Substitutions in a nanobody against an HxlR-type helix-turn-helix protein

The target is an HxlR-type helix-turn-helix domain-containing protein from Micromonosporaceae, possibly just one domain of it. The site spans helical surface and the adjoining loops.

Target sequence: MLQRAHQAIKPKWGREILDILSSEPLRYTDLLVRLGVVAADQPVHSRTFQATLVALTGQGLIEHRTKRVPPDYTLTNSGQRLVVALRHIEAWDQDHLAEQPGKSDSWRT

Starting nanobody (VHH): QVQLVESGGGLVQAGGSLRLSCAASGRLSDDDAMGWFRQAPGKEREIVGAIFVGDDGPYYADSVRGRVTISRDYAQNTVYLQMNSLKPEDTAVYYCAASSDFVRLVLRRNERYIYWGQGTQVTVSS

Co-folded model of the target and the binder:
Amino acid sequence: MLQRAHQAIKPKWGREILDILSSEPLRYTDLLVRLGVVAADQPVHSRTFQATLVALTGQGLIEHRTKRVPPDYTLTNSGQRLVVALRHIEAWDQDHLAEQPGKSDSWRT
Amino acid sequence: QVQLVESGGGLVQAGGSLRLSCAASGRLSDDDAMGWFRQAPGKEREIVGAIFVGDDGPYYADSVRGRVTISRDYAQNTVYLQMNSLKPEDTAVYYCAASSDFVRLVLRRNERYIYWGQGTQVTVSS
């Protein structure tokens, strides 16, 4: 199970693409622009972006809806459940870190 | 090394149409986006539009949406910009660009993976 979650977000930009699509379906170009904002100083090369879209589609986490006008990408039910699960794990990890003695971030300032 | 050569610029009356071409030479990947920018005197260079490799059609800036059409001929490595209903405000030098990371140009960020043409002047008179 954890290995499957790791494989899902292992491709570069995989987690970011899932997060962006959790808000709404987007056509290729709009998804790429939003990823560029998230990527900040890092380049988002077209080949890398395309490879990750293929990987996420092959894992059944996103769907390329070629029949829509224009075509777009959306999370599948499985992709949505994965994003929710990952957010829960991250919330637990942050709560755990904040409760650790001696951590500066755990001080109430 | 990739070279981009624009053509088709010139003088046109307001309300008219003009078609720009940009031929790429060298080894430009089919995965790279191509697009058009323009720069009026005293202003910053701004995107006009781009064509990415996705199946969703071109990207257009809001200022030109509905008045321009971008298309690409992959066999000839050429991108076209058809401009209609031209206004004096469209007067600028028009530049072709290509990049593996074209989105950074859309976001007005510096990018090392960009090829630029030399530009072609478009002048729209009333």

Numbering is sequential along each chain rather than following an antibody scheme. All structures and binding effects here were computed, not measured, and may be mistaken. Each candidate was built from, and compared with, the best design so far. Substituted residues always belong to the nanobody.

1. Gly54 to Asn in CDR2 came with Val103 to Ala in CDR3. Gly54 had grazed the target's Tyr28, while Val103 lay against its Leu32 and Val33. As a result of these substitutions, much predicted affinity was lost. No reliable binding mode emerged. Alanine may have left a hydrophobic gap, or asparagine may have crowded the loop.

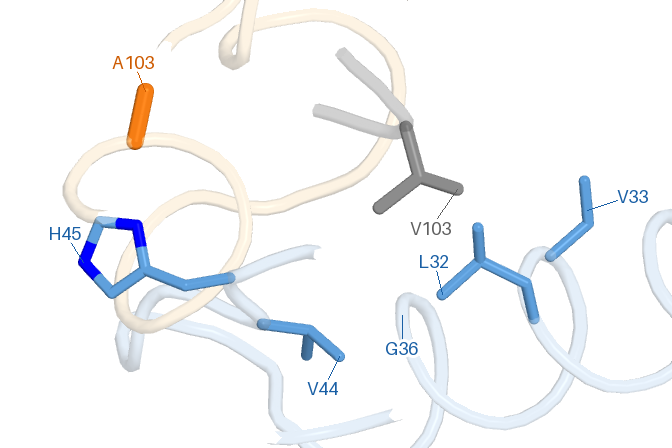
Val103 to Ala on the earlier pose, near target Leu32, Val33 and Val44, with the old side chain gray, the new one orange and target residues blue. The close-ups each come from a single predicted structure, whose polar contacts are dashed; the discussion ignores those that don't recur across predictions.

2. Gly54 to Arg was paired with Tyr59 to Ala, both in CDR2. The glycine had skimmed target Tyr28, and the tyrosine had rested on target Thr29. Predicted affinity for the target worsened, and the complex was uncertain. Losing the aromatic cover over Thr29 could explain this, as could putting a side chain where glycine had none.

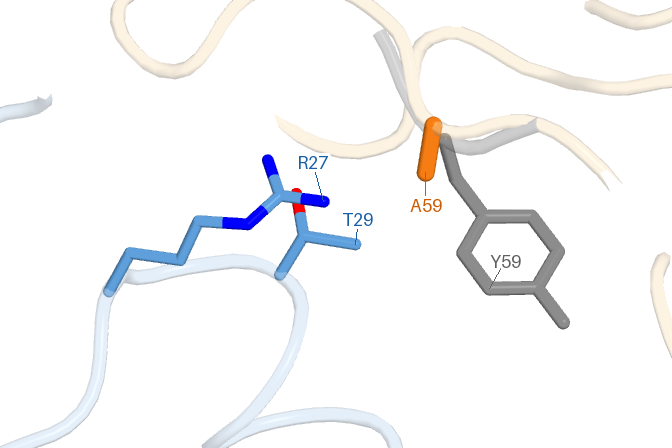
Tyr59 to Ala on the earlier pose, beside target Arg27 and Thr29.

3. Asp31 to Phe in CDR1 accompanied Gly54 to Asp. Asp31 had hydrogen-bonded through its backbone to target Ser46, and Gly54 lay at the edge of target Tyr28. The pair left the binder less potent at binding in the prediction, with no dependable pose. Every Gly54 replacement had fared poorly, perhaps because the loop needed glycine's flexibility, though none came alone.

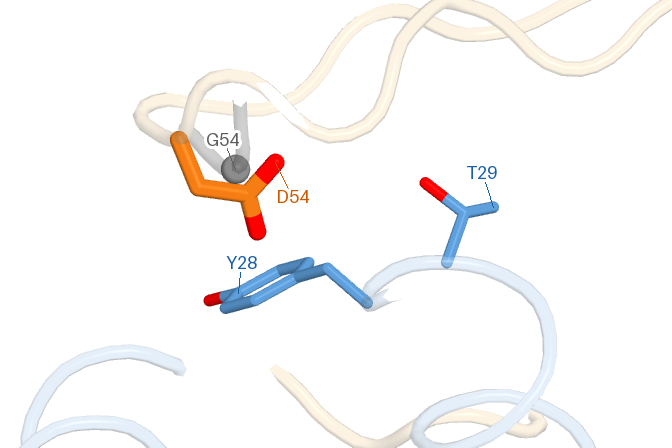
Gly54 to Asp on the earlier pose, near target Tyr28 and Thr29.

4. Ser100 to Asp and Asp101 to Asn changed neighbors in CDR3. Ser100 had hydrogen-bonded to target His45 and Ser46. Asp101 had leaned on target Pro43 and Val44 and hydrogen-bonded to the Val44 backbone. With these substitutions, predicted affinity was gained, and both were carried forward. Asp100 made no lasting contact, while Asn101 kept the backbone bond. A neutral amide may suit that partly nonpolar spot better than a charge, but the contacts alone did not explain the gain.

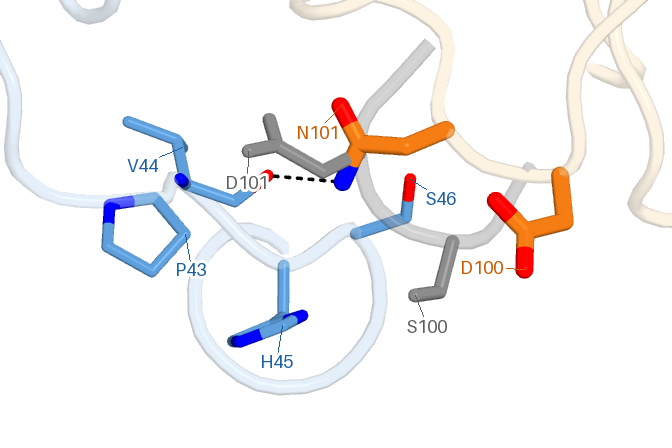
Ser100 to Asp and Asp101 to Asn, beside target Pro43, Val44, His45 and Ser46.

5. Phe52 to Leu in CDR2 was combined with Phe102 to Ile in CDR3. Phe52 had sat against target Tyr28, and Phe102 had covered target Thr29, Leu32 and Val33. Modelled affinity worsened sharply, and the nanobody found no convincing placement. Both replacements were still hydrophobic, so the size and flat shape of one or both rings probably mattered.

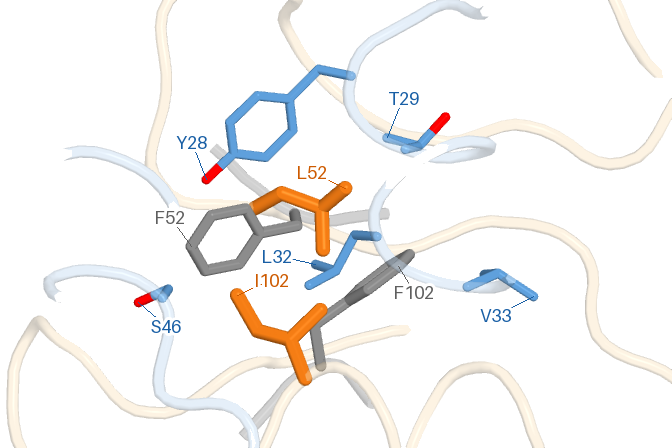
Phe52 to Leu and Phe102 to Ile, with target Tyr28, Thr29, Leu32 and Val33.

6. Asp55 to Gly in CDR2 went with Arg112 to Ser in CDR3. Asp55 had hydrogen-bonded to target His64, whereas Arg112 had no persistent target contact. These changes were predicted to make the binder far less potent at binding. The pose was unresolved. The pair removed a hydrogen-bonding group and an arginine that might have supported CDR3, and this candidate could not separate their effects.

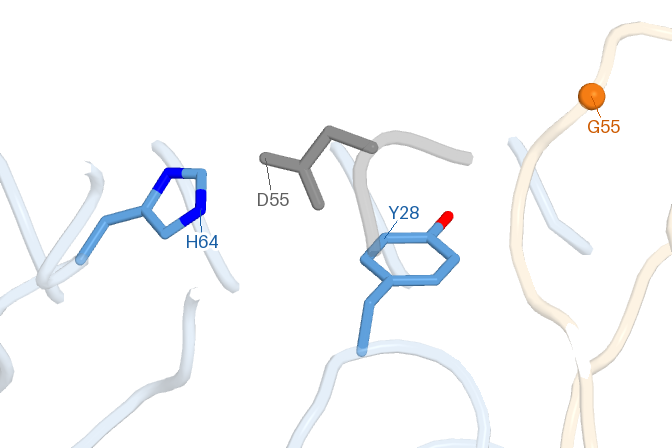
Asp55 to Gly on the earlier pose, near target Tyr28 and His64.

7. Asp55 to Gly was paired with Pro58 to Ala, also in CDR2. Asp55 had bonded to target His64, and Pro58 had only brushed target Arg27 and Thr29. As a result, a great deal of predicted affinity was gained, and both substitutions were kept. Gly55 had no steady contact, but the Ala58 backbone hydrogen-bonded to Thr29. The nanobody's Asp56 lost its salt bridge and backbone hydrogen bond to Arg27, plus its bond to the Tyr28 backbone. Replacing proline frees a backbone NH and relaxes the chain, which plausibly let CDR2 settle differently. Since candidate 6 shared Gly55, either Ser112 had been harmful there or Ala58 made the difference here, or both.

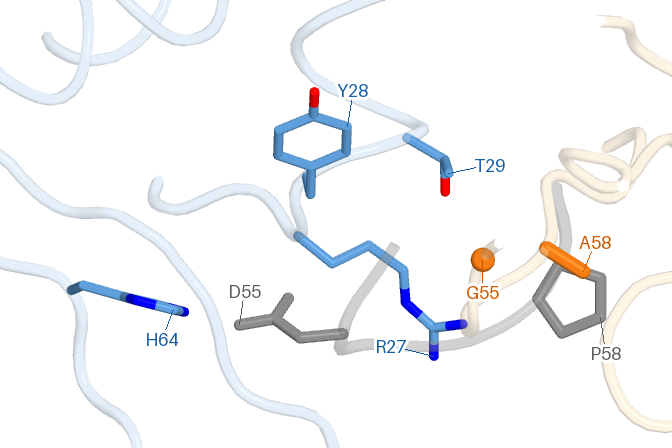
Pro58 to Ala and Asp55 to Gly, with target Arg27, Tyr28, Thr29 and His64.

8. Asp31 to Thr came with Phe102 to Tyr. In the best design so far, Asp31 formed a salt bridge with target Arg47, and Phe102 lay across target Thr29, Leu32 and Val33. Computed affinity worsened greatly, without a trustworthy complex. Threonine could not supply the negative charge, and tyrosine may have pushed a hydroxyl into a largely nonpolar contact.

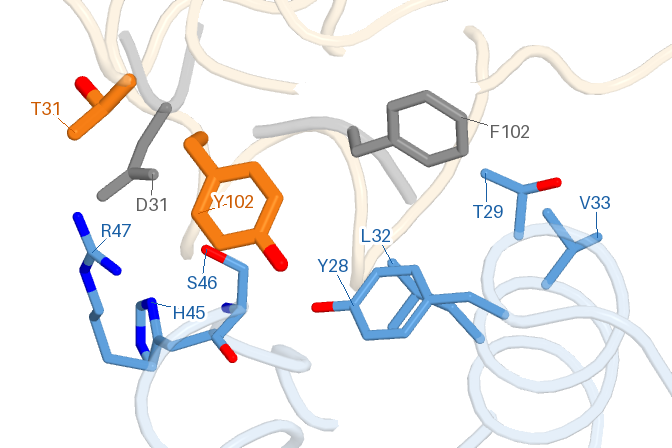
Phe102 to Tyr and Asp31 to Thr on the earlier pose, near target Thr29, Leu32, Val33 and Arg47.

9. Asp31 to Glu was combined with Val106 to Trp in CDR3. Asp31 had paired with target Arg47, and Val106 had touched target Val33. The binder was expected to be much less potent at binding, and no clear pose was found. Glutamate preserved the charge, making tryptophan's bulk the likelier problem, although the longer acid might also have fitted badly.

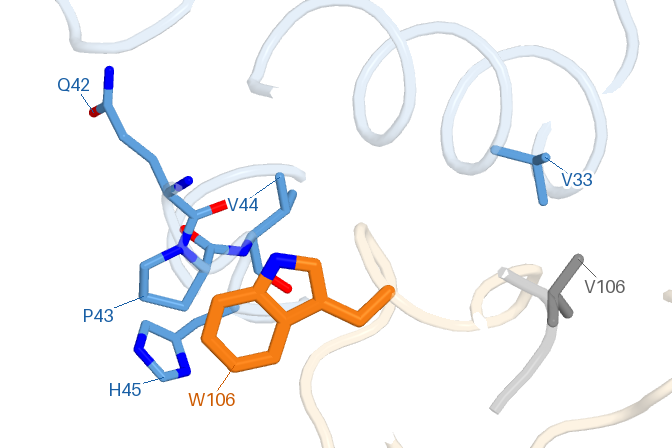
Val106 to Trp on the earlier pose, near target Val33, Pro43 and Val44.

10. Ser99 to Ala and Arg104 to Ser altered CDR3 residues that had no stable target contact in the best design so far. Through these substitutions, predicted affinity was gained, and both were retained. Neither new residue engaged the target steadily, but the nanobody's Val103 now also pressed against target Val44. The benefit was probably indirect, perhaps a small shift in the loop.

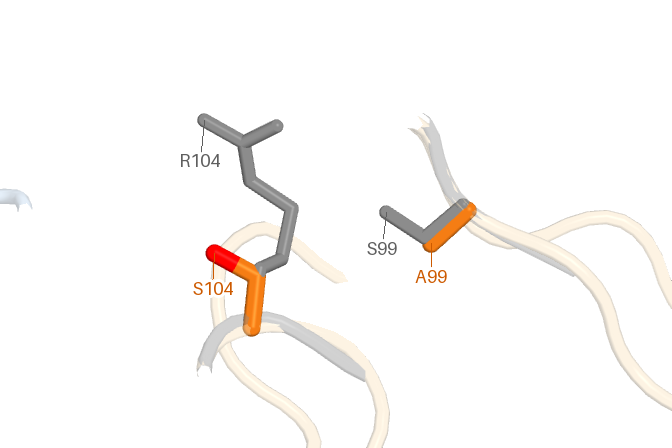
Ser99 to Ala and Arg104 to Ser, with no target residue close enough to be drawn.

11. Ser29 to Phe in CDR1 accompanied Phe102 to Leu. Ser29 had no consistent target contact, while Phe102 covered target Thr29, Leu32 and Val33. Predicted affinity worsened markedly, leaving no credible binding mode. Leucine probably filled the patch less well than the ring, though a bulky residue at position 29 could have disturbed CDR1.

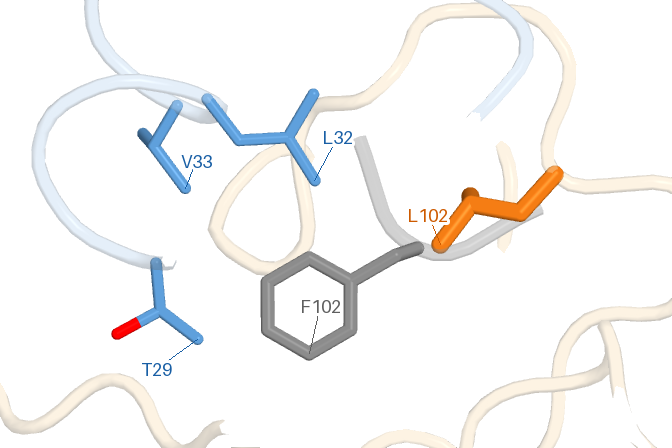
Phe102 to Leu on the earlier pose, against target Thr29, Leu32 and Val33.

12. Gly57 to Ala in CDR2 went with Arg109 to Tyr in CDR3. Gly57 had lightly touched target Thr29. Arg109 had hydrogen-bonded to the backbone of target Gly36 and Ala40 and lain against Ala40. The pair made the modelled binder far less potent at binding, and its placement was uncertain. Arginine can donate hydrogen bonds to several backbone carbonyls at once, which tyrosine was unlikely to reproduce. Alanine may also have strained CDR2.

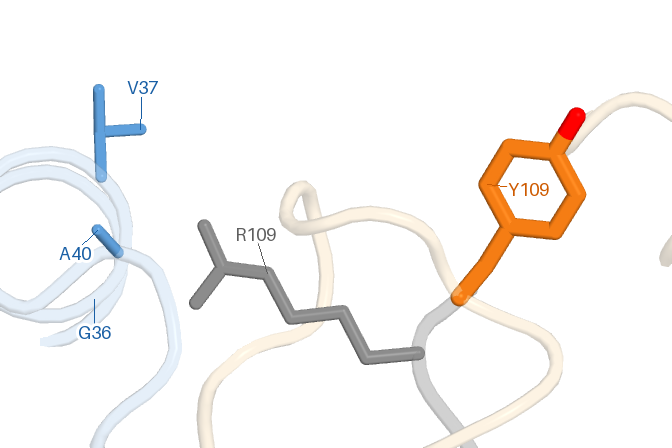
Arg109 to Tyr, beside target Gly36, Val37 and Ala40.

13. Phe102 to Trp and Val106 to Leu enlarged CDR3 side chains. Both originals had contacted target Val33, with Phe102 also reaching Thr29 and Leu32. As a result, much of the computed affinity was lost. No firm pose remained. The residues sharing Val33 may already have fitted snugly, leaving no room for extra bulk.

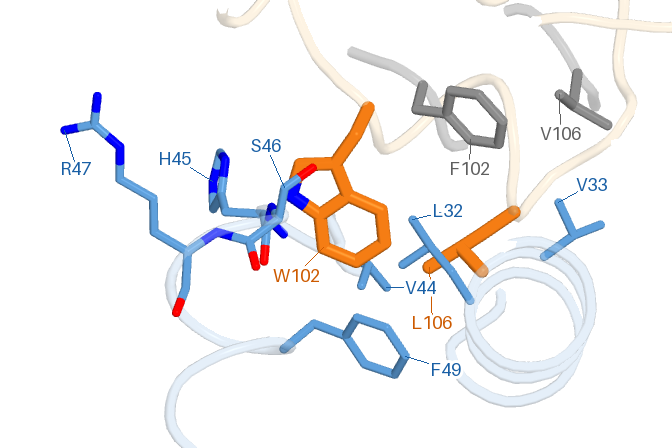
Phe102 to Trp and Val106 to Leu on the earlier pose, near target Leu32, Val33 and Val44.

14. Asn101 to Gly came with Phe102 to Met. Asn101 had hydrogen-bonded to the backbone of target Val44, and Phe102 had rested on target Thr29, Leu32 and Val33. Expected affinity worsened severely, and the complex was poorly defined. Adjacent flexible residues may have loosened CDR3 while giving up both the amide and the ring.

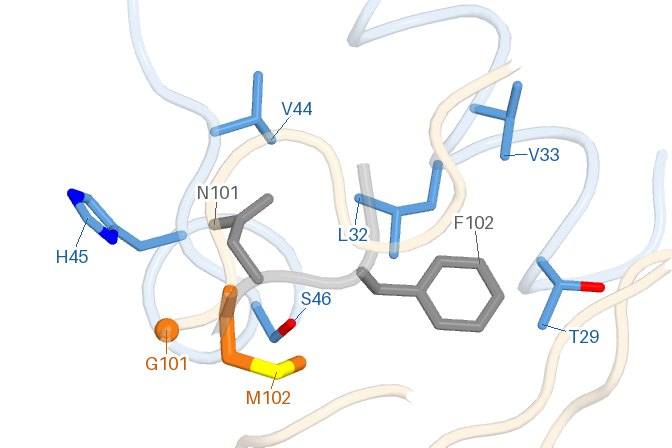
Asn101 to Gly and Phe102 to Met on the earlier pose, near target Thr29, Leu32, Val33 and Val44.

15. Gly57 to Gln was combined with Phe102 to Leu. Gly57 had just reached target Thr29, which Phe102 contacted along with Leu32 and Val33. This was predicted to leave the binder far less potent at binding, with no reliable pose. Leu102 had now fared badly with different partners, casting suspicion on the missing ring, although glutamine could also have crowded CDR2.

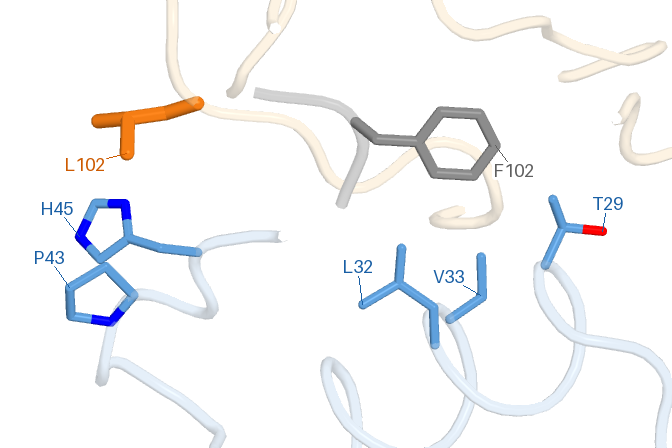
Phe102 to Leu on the earlier pose, near target Thr29, Leu32, Val33 and His45.

16. Phe52 to His was paired with Arg109 to Asn. Phe52 had nestled against target Tyr28, Leu32 and Ser46, and Arg109 had bonded to the backbone of target Gly36 and Ala40. With these substitutions, a large loss of affinity was predicted. No convincing complex formed. Histidine is smaller and more polar than phenylalanine, and asparagine probably lacked arginine's reach.

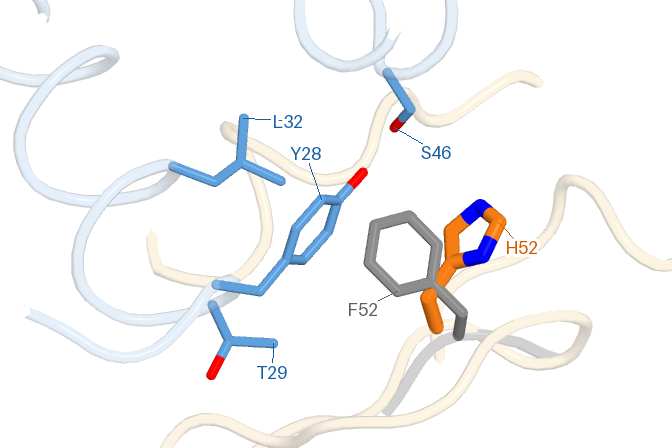
Phe52 to His on the earlier pose, among target Tyr28, Thr29, Leu32 and Ser46.

The best design overall was candidate 10, carrying Asp55 to Gly, Pro58 to Ala, Ser99 to Ala, Ser100 to Asp, Asp101 to Asn and Arg104 to Ser. It was predicted to bind far better than the start, with a confidently modelled interface.

Final sequence: QVQLVESGGGLVQAGGSLRLSCAASGRLSDDDAMGWFRQAPGKEREIVGAIFVGGDGAYYADSVRGRVTISRDYAQNTVYLQMNSLKPEDTAVYYCAAADNFVSLVLRRNERYIYWGQGTQVTVSS

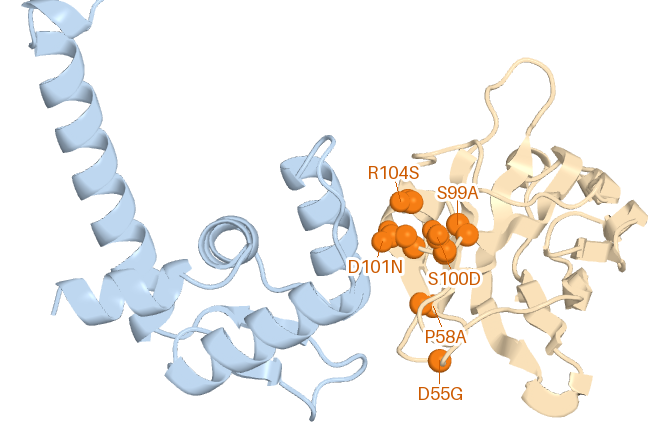
The whole final complex, with the target pale blue, the nanobody pale orange and side chains differing from the start as orange spheres.

The predictions favored a closely fitted hydrophobic center over the target's Tyr28, Thr29, Leu32, Val33, Gly36, Val37 and Val44. The nanobody supplied phenylalanines at 52 and 102, tyrosine at 59, valines at 103 and 106, and leucine at 107. Around these, the favored design had Asp31 pairing with target Arg47, the Ala58 backbone bonding to target Thr29, Asn101 bonding to the target's Val44 backbone, and Arg109 reaching its Gly36 and Ala40 backbone. Framework Arg65 formed a salt bridge with target Asp30, though it also sat near the like-charged Arg27.

Because substitutions came in pairs, no single residue was proved essential. Still, the predictions argued against replacing Phe102, even conservatively, and more tentatively against replacing Phe52, Asp31 or Arg109, enlarging Val106, or adding side chains at Gly54 and Gly57. They favored leaving the hydrophobic center intact and adjusting the loop residues around it.